# Interface mutations in a minibinder against LprP

The binder covered a surface of β-strands and flanking loops on LprP, an uncharacterized lipoprotein from Mycobacterium bovis. Hydrophobic side chains lay there among serines, threonines and asparagines. All structures and outcomes described here were computed, and none reflects a measured affinity.

Target sequence: CIKPNTFDPYANPGRGELDRRQKIVNGRPDLETVQQQLANLDATIRAMIAKYSPQTRFSTGVTVSHLTNGCNDPFTRTIGRQEASELFFGRPAPTPQQWLQIVTELAPVFKAAGFRPNNSVPGDPPQPLGAPNYSQIRDDGVTINLVNGDNRGPLGYSYNTGCHLPAAWRTAPPPLNMRPANDPDVHYPYLYGSPGGRTRDAY

Starting binder, 87 residues: MTDEELRARYGRAFEQLADAAIAKGLRRAGDPPDMEVQMYAAIKATDDPGLVDMLVFILLPDGTIHLLPPFVVPVAEAERRYEELLQ

Predicted structure:
């Protein structure tokens, strides 16, 4: 389209790239499966913290980030969902010795669940066990952030599903009232072969 | 300070900084035009009314997420520090 007043949702990225993103998301576990796995890991993480640092209490504060129900890069504009926990403040933070005990016992749990370290800037090797940052990531996008306080700060904890498809949405698009209302550019591959499948007319 | 007072005092300021980061992020070379900046930040009152706990994480364009070292900072520094992280 060459008209300046015509919106083209496939101008960048193109339809082929959006289809590739959606194929990856479709191949991941259902959102509900990952949510249950995260609930189990959350309980285990909290139990290990309580075991070695029983005085630590978690609370939430004022969240100021813009959050969407749509997926983040590199899976923007897929019909997948990505759900994040609150940001949890653990006070008092575990001591370095308590922290080492906690992450040492957590390490085989995360390894068995398919996680790898996500605690260094891109290009650097993973930080060693016992470092304050014990954040973990899985190939399907599940992310757990666990970072012990620096300079007497709190223990920071959050988790994120990554981009996953709700089971019901594998065979049909969600109803409008169940979609992320603030993500108007969601790609609907269920409508293959139709120009209308490239846009949402019901913004 | 209570969490309610903190929300009333700082919620709009951090929301404005998140909006500025989204606008800046859409202009970075090589980034997809649809990329949203996902910056989760939270602040929490401490026993010292001039100090807050702060958690920040930044979503990188490759999809990785980094939680910065949690810290306690003066209230004025928390706003400035959040803005610096959006650079």
């Amino acid at each position: 389209c060459i008209k300046p007043n015509t919106f083209d949702p496939y101008a960048n990225p193109g339809r082929g790239e959006l289809d590739r993103r959606q194929k990856i998301v479709n191949g991941r576990p259902d959102l509900e499966t990952v949510q249950q796995q995260l609930a189990n890991l959350d309980a285990t993480i909290r139990a290990m913290i309580a075991k070695y640092s029983p005085q630590t209490r978690f609370s939430t504060g004022v969240t100021v980030s813009h959050l969407t129900n749509g997926c983040n890069d590199p899976f923007t504009r897929t019909i997948g969902r990505q759900e994040a926990s609150e940001l949890f403040f653990g006070r008092p933070a575990p001591t370095p010795q308590q922290w080492l005990q906690i992450v040492t016992e957590l390490a085989p749990v995360f390894k068995a669940a398919g996680f790898r370290p996500n605690n260094s800037v891109p290009g650097d090797p993973p930080q060693p066990l016992g470092a304050p940052n014990y954040s973990q990531i899985r190939d399907d996008g599940v992310t757990i952030n666990l970072v012990n306080g620096d300079n007497r700060g709190p223990l920071g904890y959050s988790y994120n599903t990554g981009c996953h498809l709700p089971a019901a949405w594998r065979t049909a698009p969600p109803p409008l009232n169940m979609r992320p209302a603030n993500d108007p550019d969601v790609h609907y591959p269920y409508l293959y072969g139709s120009p209308g499948g490239r846009t949402r007319d019901a913004y | 300070m209570t969490d309610e007072e903190l929300r009333a005092r700082y919620g709009r300021a951090f929301e404005q900084l998140a909006d500025a980061a989204i606008a800046k992020g859409l202009r970075r070379a090589g980034d997809p035009p649809d990329m949203e900046v996902q910056m989760y930040a939270a602040i929490k009152a401490t026993d010292d009314p001039g100090l807050v706990d702060m958690l920040v994480f930044i979503l990188l364009p490759d999809g990785t997420i980094h939680l910065l070292p949690p810290f306690v900072v003066p209230v004025a520094e928390a706003e400035r520090r959040y803005e610096e992280l959006l650079q």

In the starting model, the binder's first strand paired with the backbone of target V62 and V64, and its second strand lay across target L87 and F89. Each mutant was made from, and compared with, the best design so far, called the reference. All mutations were in the binder.

## The paired strand and the sheet face

In the I43F/P70T variant, the predicted interaction with the target was greatly weakened. Binder I43 had made a backbone hydrogen bond with target V62, while P70, in a binder loop, had rested on target V147, G149 and P154. The mutant could not be placed reliably, so added bulk on the strand and a looser loop were only possible causes.

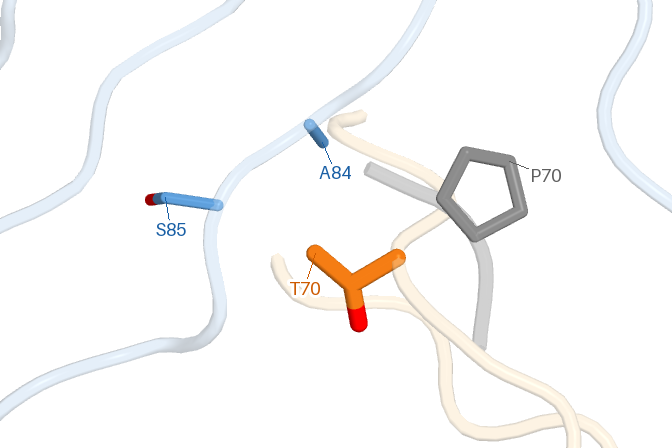
P70T near target A84 and S85, with the old binder laid onto the new pose, the old side chain gray, the new one orange and target residues blue. The close-ups each come from a single predicted structure, whose polar contacts are dashed; the text counts only contacts that most of the models share.

I43M with F71T probably impaired binding severely, according to the prediction. Binder F71, on the fourth strand, had only grazed target P154, and the mutant's contacts were uncertain. Both mutants lacking I43 fared badly, which suggested that a β-branched residue suited the paired strand, although neither isolated that position.

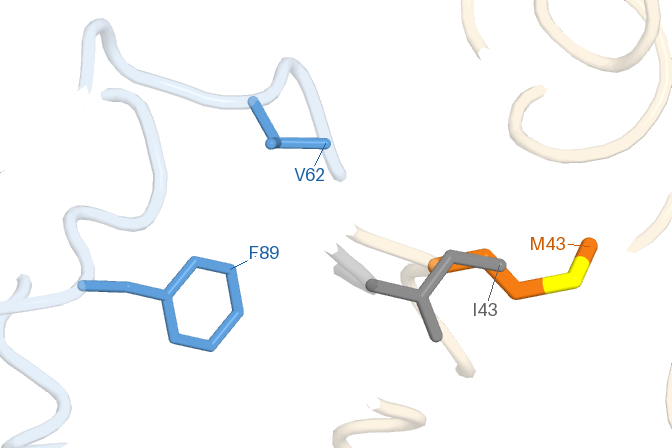
I43M with target V62 and F89.

In the presence of D53Y and P69H, modelled binding appeared sharply diminished. Binder D53 had formed a salt bridge with target R91 and touched target F89 and P154, whereas binder P69 had scarcely reached target V147. No dependable arrangement emerged, plausibly because tyrosine could not replace the negative charge.

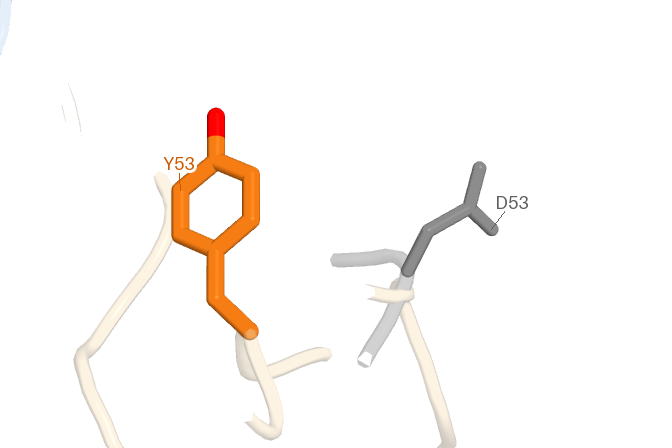
D53Y, with the old binder laid onto the new pose and no target residue close enough to draw.

In the F14V/L55Y variant, the computed interaction was much weaker. Binder F14, on the first helix, had covered target V64, and binder L55 had sat against target L87, F89 and G156. The new contacts were unresolved, but valine may have left a gap, or tyrosine may have crowded the hydrophobic patch.

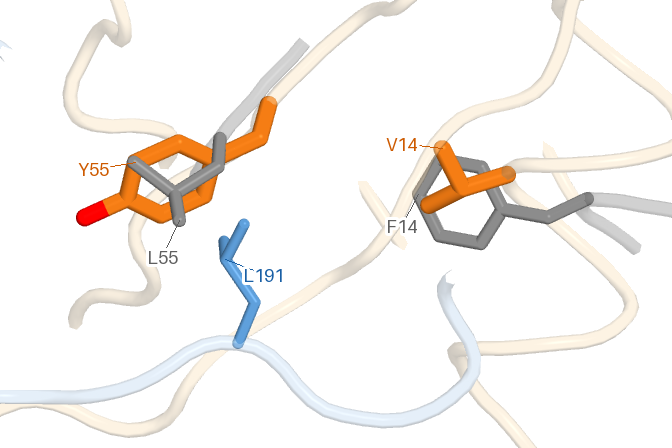
L55Y and F14V with target L191, the old binder laid onto the new pose.

## The first helix and the rim

M35H with G63K was predicted to impair binding greatly. Binder M35 had lightly touched target D73, as had binder G63, which also brushed target P74. These slight contacts did not explain why the mutant lacked a credible placement, although the third strand may have needed glycine's small size or backbone freedom.

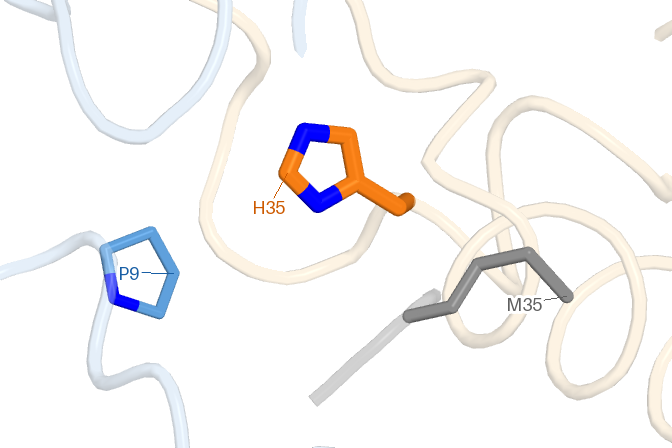
M35H near target P9, with the old binder laid onto the new pose.

With R7L and I22L in the first helix, predicted binding appeared far poorer. Binder R7 had leaned on target V62, while binder I22 had made no lasting target contact. The model of the mutant was too uncertain to show which mutation mattered.

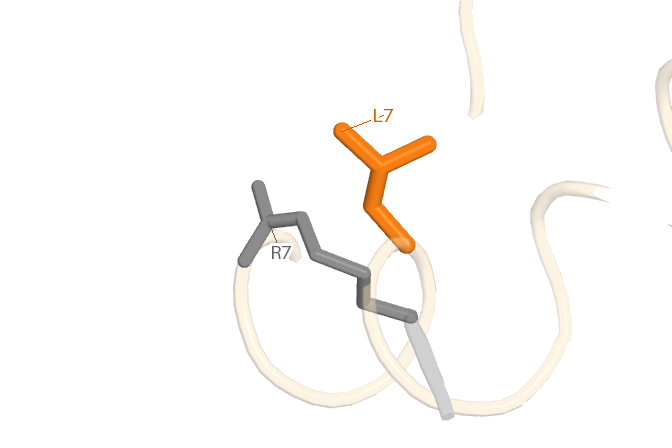
R7L, with the old binder laid onto the new pose and no target residue within drawing range.

In the A18Q/V72E variant, the modelled interaction was severely weakened. Binder A18 had just reached target V64, and binder V72 had skirted target R91, R152 and G153. Although glutamate might have paired with either arginine, no trustworthy complex resulted, and the old contacts offered little explanation. The starting design remained the reference.

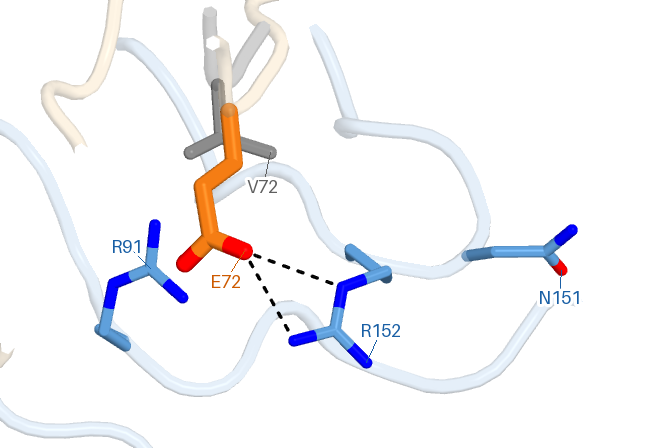
V72E with target R91, N151 and R152.

## The ends of the second strand

E36Q with L59T probably improved binding greatly, as modelled, and the mutant became the reference. Binder L59 had rested against target N72; threonine kept that contact and added a hydrogen bond, plausibly a better match for an amide. Binder Q36 lost the hydrogen bond that glutamate had made to target T68. Elsewhere, binder E4, M39 and Y40 gained packing against target V62, S65 and T63, respectively, while binder K44 lost its bond to the target T60 backbone. Neither mutation was tested alone.

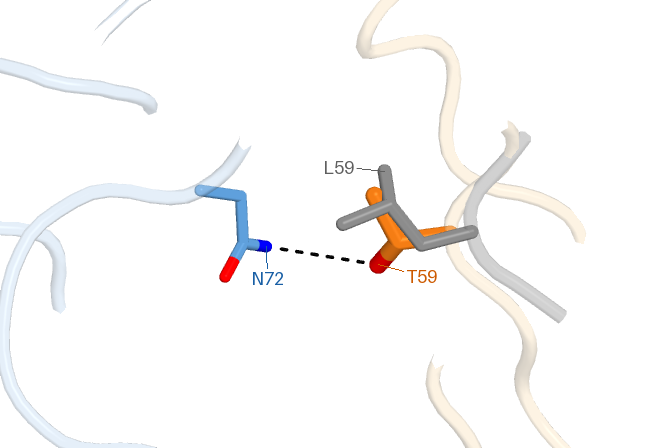
L59T with target N72.

In the presence of K44Y and D53E, computed binding appeared greatly diminished, and neither was retained. Binder K44 had lain along target S59, G61 and F89, the last also touched by binder D53. The mutant's position on the target was undetermined. Because glutamate kept the charge needed to pair with target R91, its extra length or the tyrosine's bulk may have been responsible.

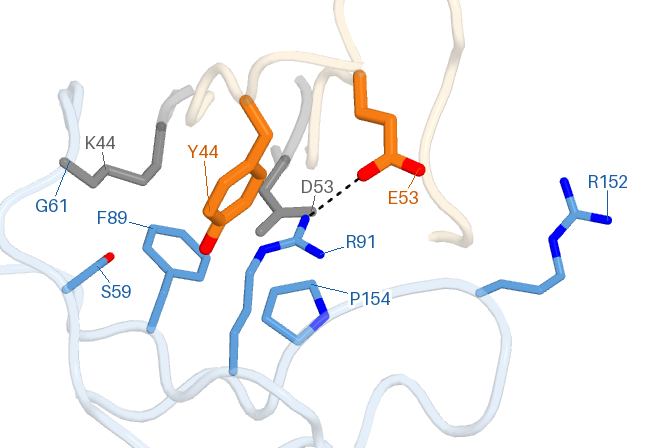
K44Y and D53E with target S59, G61, F89, R91, R152 and P154.

## The flanks of the interface

In the R7L/M39K variant, the predicted interaction was slightly strengthened, and both mutations were carried forward. In the reference, binder R7 had touched target V62 and V64 and hydrogen-bonded to the target T63 backbone. Leucine lost that bond but kept both valine contacts, consistent with its hydrophobic character. Binder K39 met target S65 as methionine had, and binder H66 lost contact with target S120. R7L was thus tolerated here, suggesting that the earlier R7L/I22L result arose from I22L or the different background.

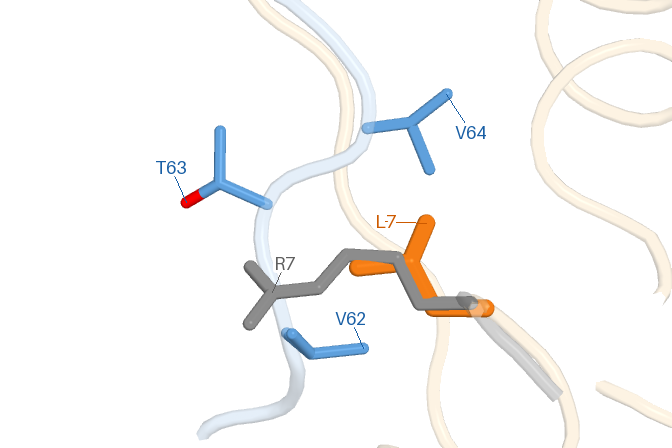
R7L with target V62, T63 and V64.

P70A with P74S probably made no difference to predicted binding, and the reference was kept. Binder A70 retained proline's contact with target P154 but lost that with target V147, while binder position 74 had no steady contact before or after. Elsewhere, new packing accompanied the loss of backbone hydrogen bonds from binder A41 and G63. Proline therefore seemed dispensable at position 70 in this background.

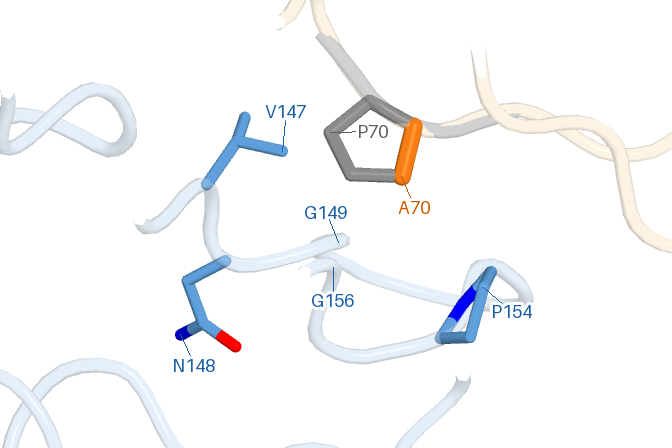
P70A with target V147, N148, G149, P154 and G156.

## The sheet around target L87

In the presence of Q36R and F57Q, modelled binding appeared enhanced, and the mutant became the reference. Binder Q57 preserved phenylalanine's contact with target L87 and added a hydrogen bond to target S158, so glutamine plausibly suited this boundary between hydrophobic and polar surface. Binder H66 regained target S120 and binder L67 reached target Y157, while binder I65 lost target T143. Binder position 36 had no steady contact either way, but a contribution from arginine could not be excluded.

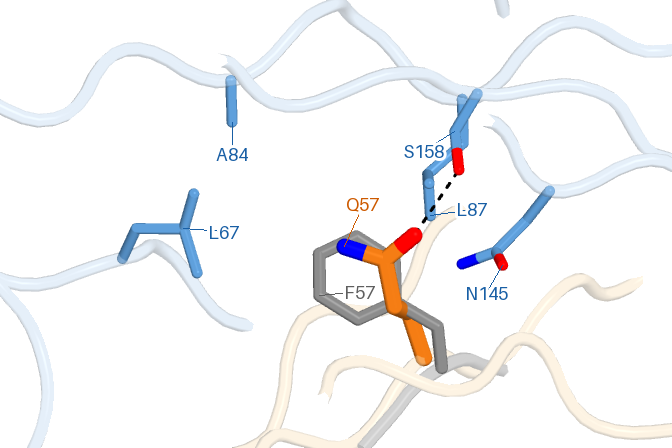
F57Q with target L67, A84, L87, N145 and S158.

In the A42L/L55M variant, the computed interaction was weakened, and the pair was not kept. Binder A42 had touched target L87 and F89, and leucine additionally reached target G61, V62 and T63. Binder M55 added target F88 to that position's contacts. However, binder Y40 lost a hydrogen bond to the target S85 backbone, binder L67 lost target Y157, and binder E15 exchanged packing on target V64 for a bond to target S65. The longer side chains may have shifted an already filled interface.

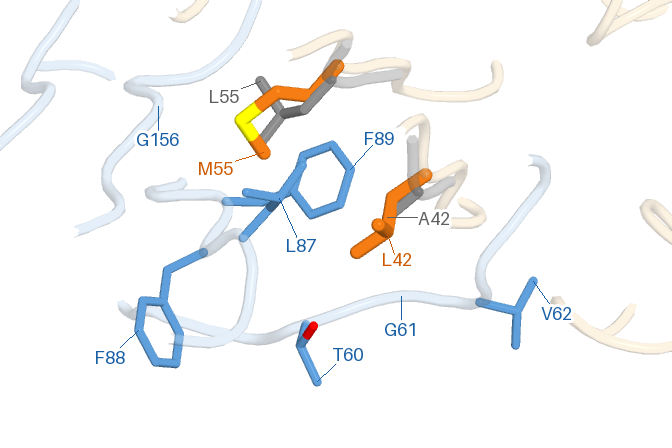
A42L and L55M with target T60, G61, V62, L87, F88, F89 and G156.

T46Y with L67M was predicted to make little difference to binding, leaving the reference unchanged. Binder T46, in a loop, had hardly reached target R91, whereas tyrosine lay against it and formed a hydrogen bond. Binder M67 kept leucine's contacts with target N145, V147, G156 and Y157. Binder R28 and R36 gained salt bridges with target D124 and D73, respectively, while binder H66 lost target S120. The contacts did not explain the lack of benefit.

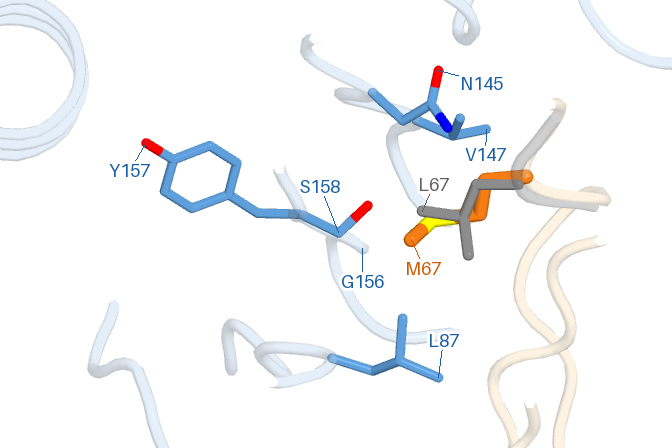
L67M with target L87, N145, V147, G156, Y157 and S158.

## The whole interface

The best design was the Q36R/F57Q mutant, which differed from the start by R7L, E36R, M39K, F57Q and L59T. Its interface was modelled with confidence, and its predicted binding was far better than that of the start.

Final binder: MTDEELLARYGRAFEQLADAAIAKGLRRAGDPPDMRVQKYAAIKATDDPGLVDMLVQITLPDGTIHLLPPFVVPVAEAERRYEELLQ

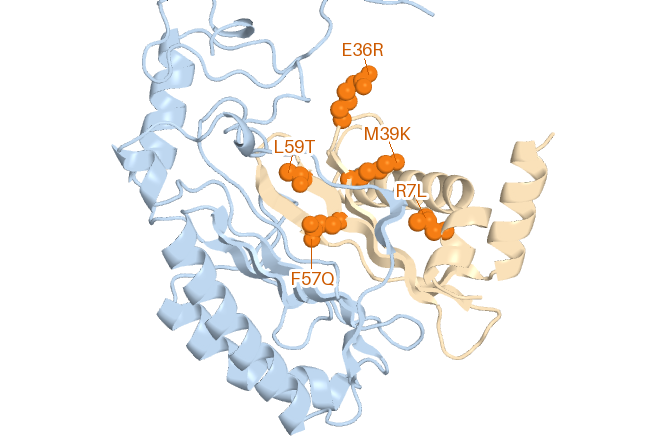
The final complex, with the target pale blue, the binder pale orange and side chains that differ from the start as orange spheres.

The predictions favored a binder that paired its backbone with target V62, V64 and S65 through A41 and I43, and covered the two valines with hydrophobic side chains such as L7 and F14. Over target L87 and F89, they favored small A42 and aliphatic L55, bordered by K44 and by D53, which paired with target R91. The better designs also placed neutral polar side chains, Q57 and T59, opposite target S158 and N72. Binder positions 46, 67 and 70 accepted tyrosine, methionine and alanine, respectively, without gain.

Because the mutations came in pairs, each preference remained an inference. Within that limit, the predictions argued against replacing binder I43, D53 or G63, enlarging the residues over target L87 and F89, and assuming that added contacts meant tighter binding.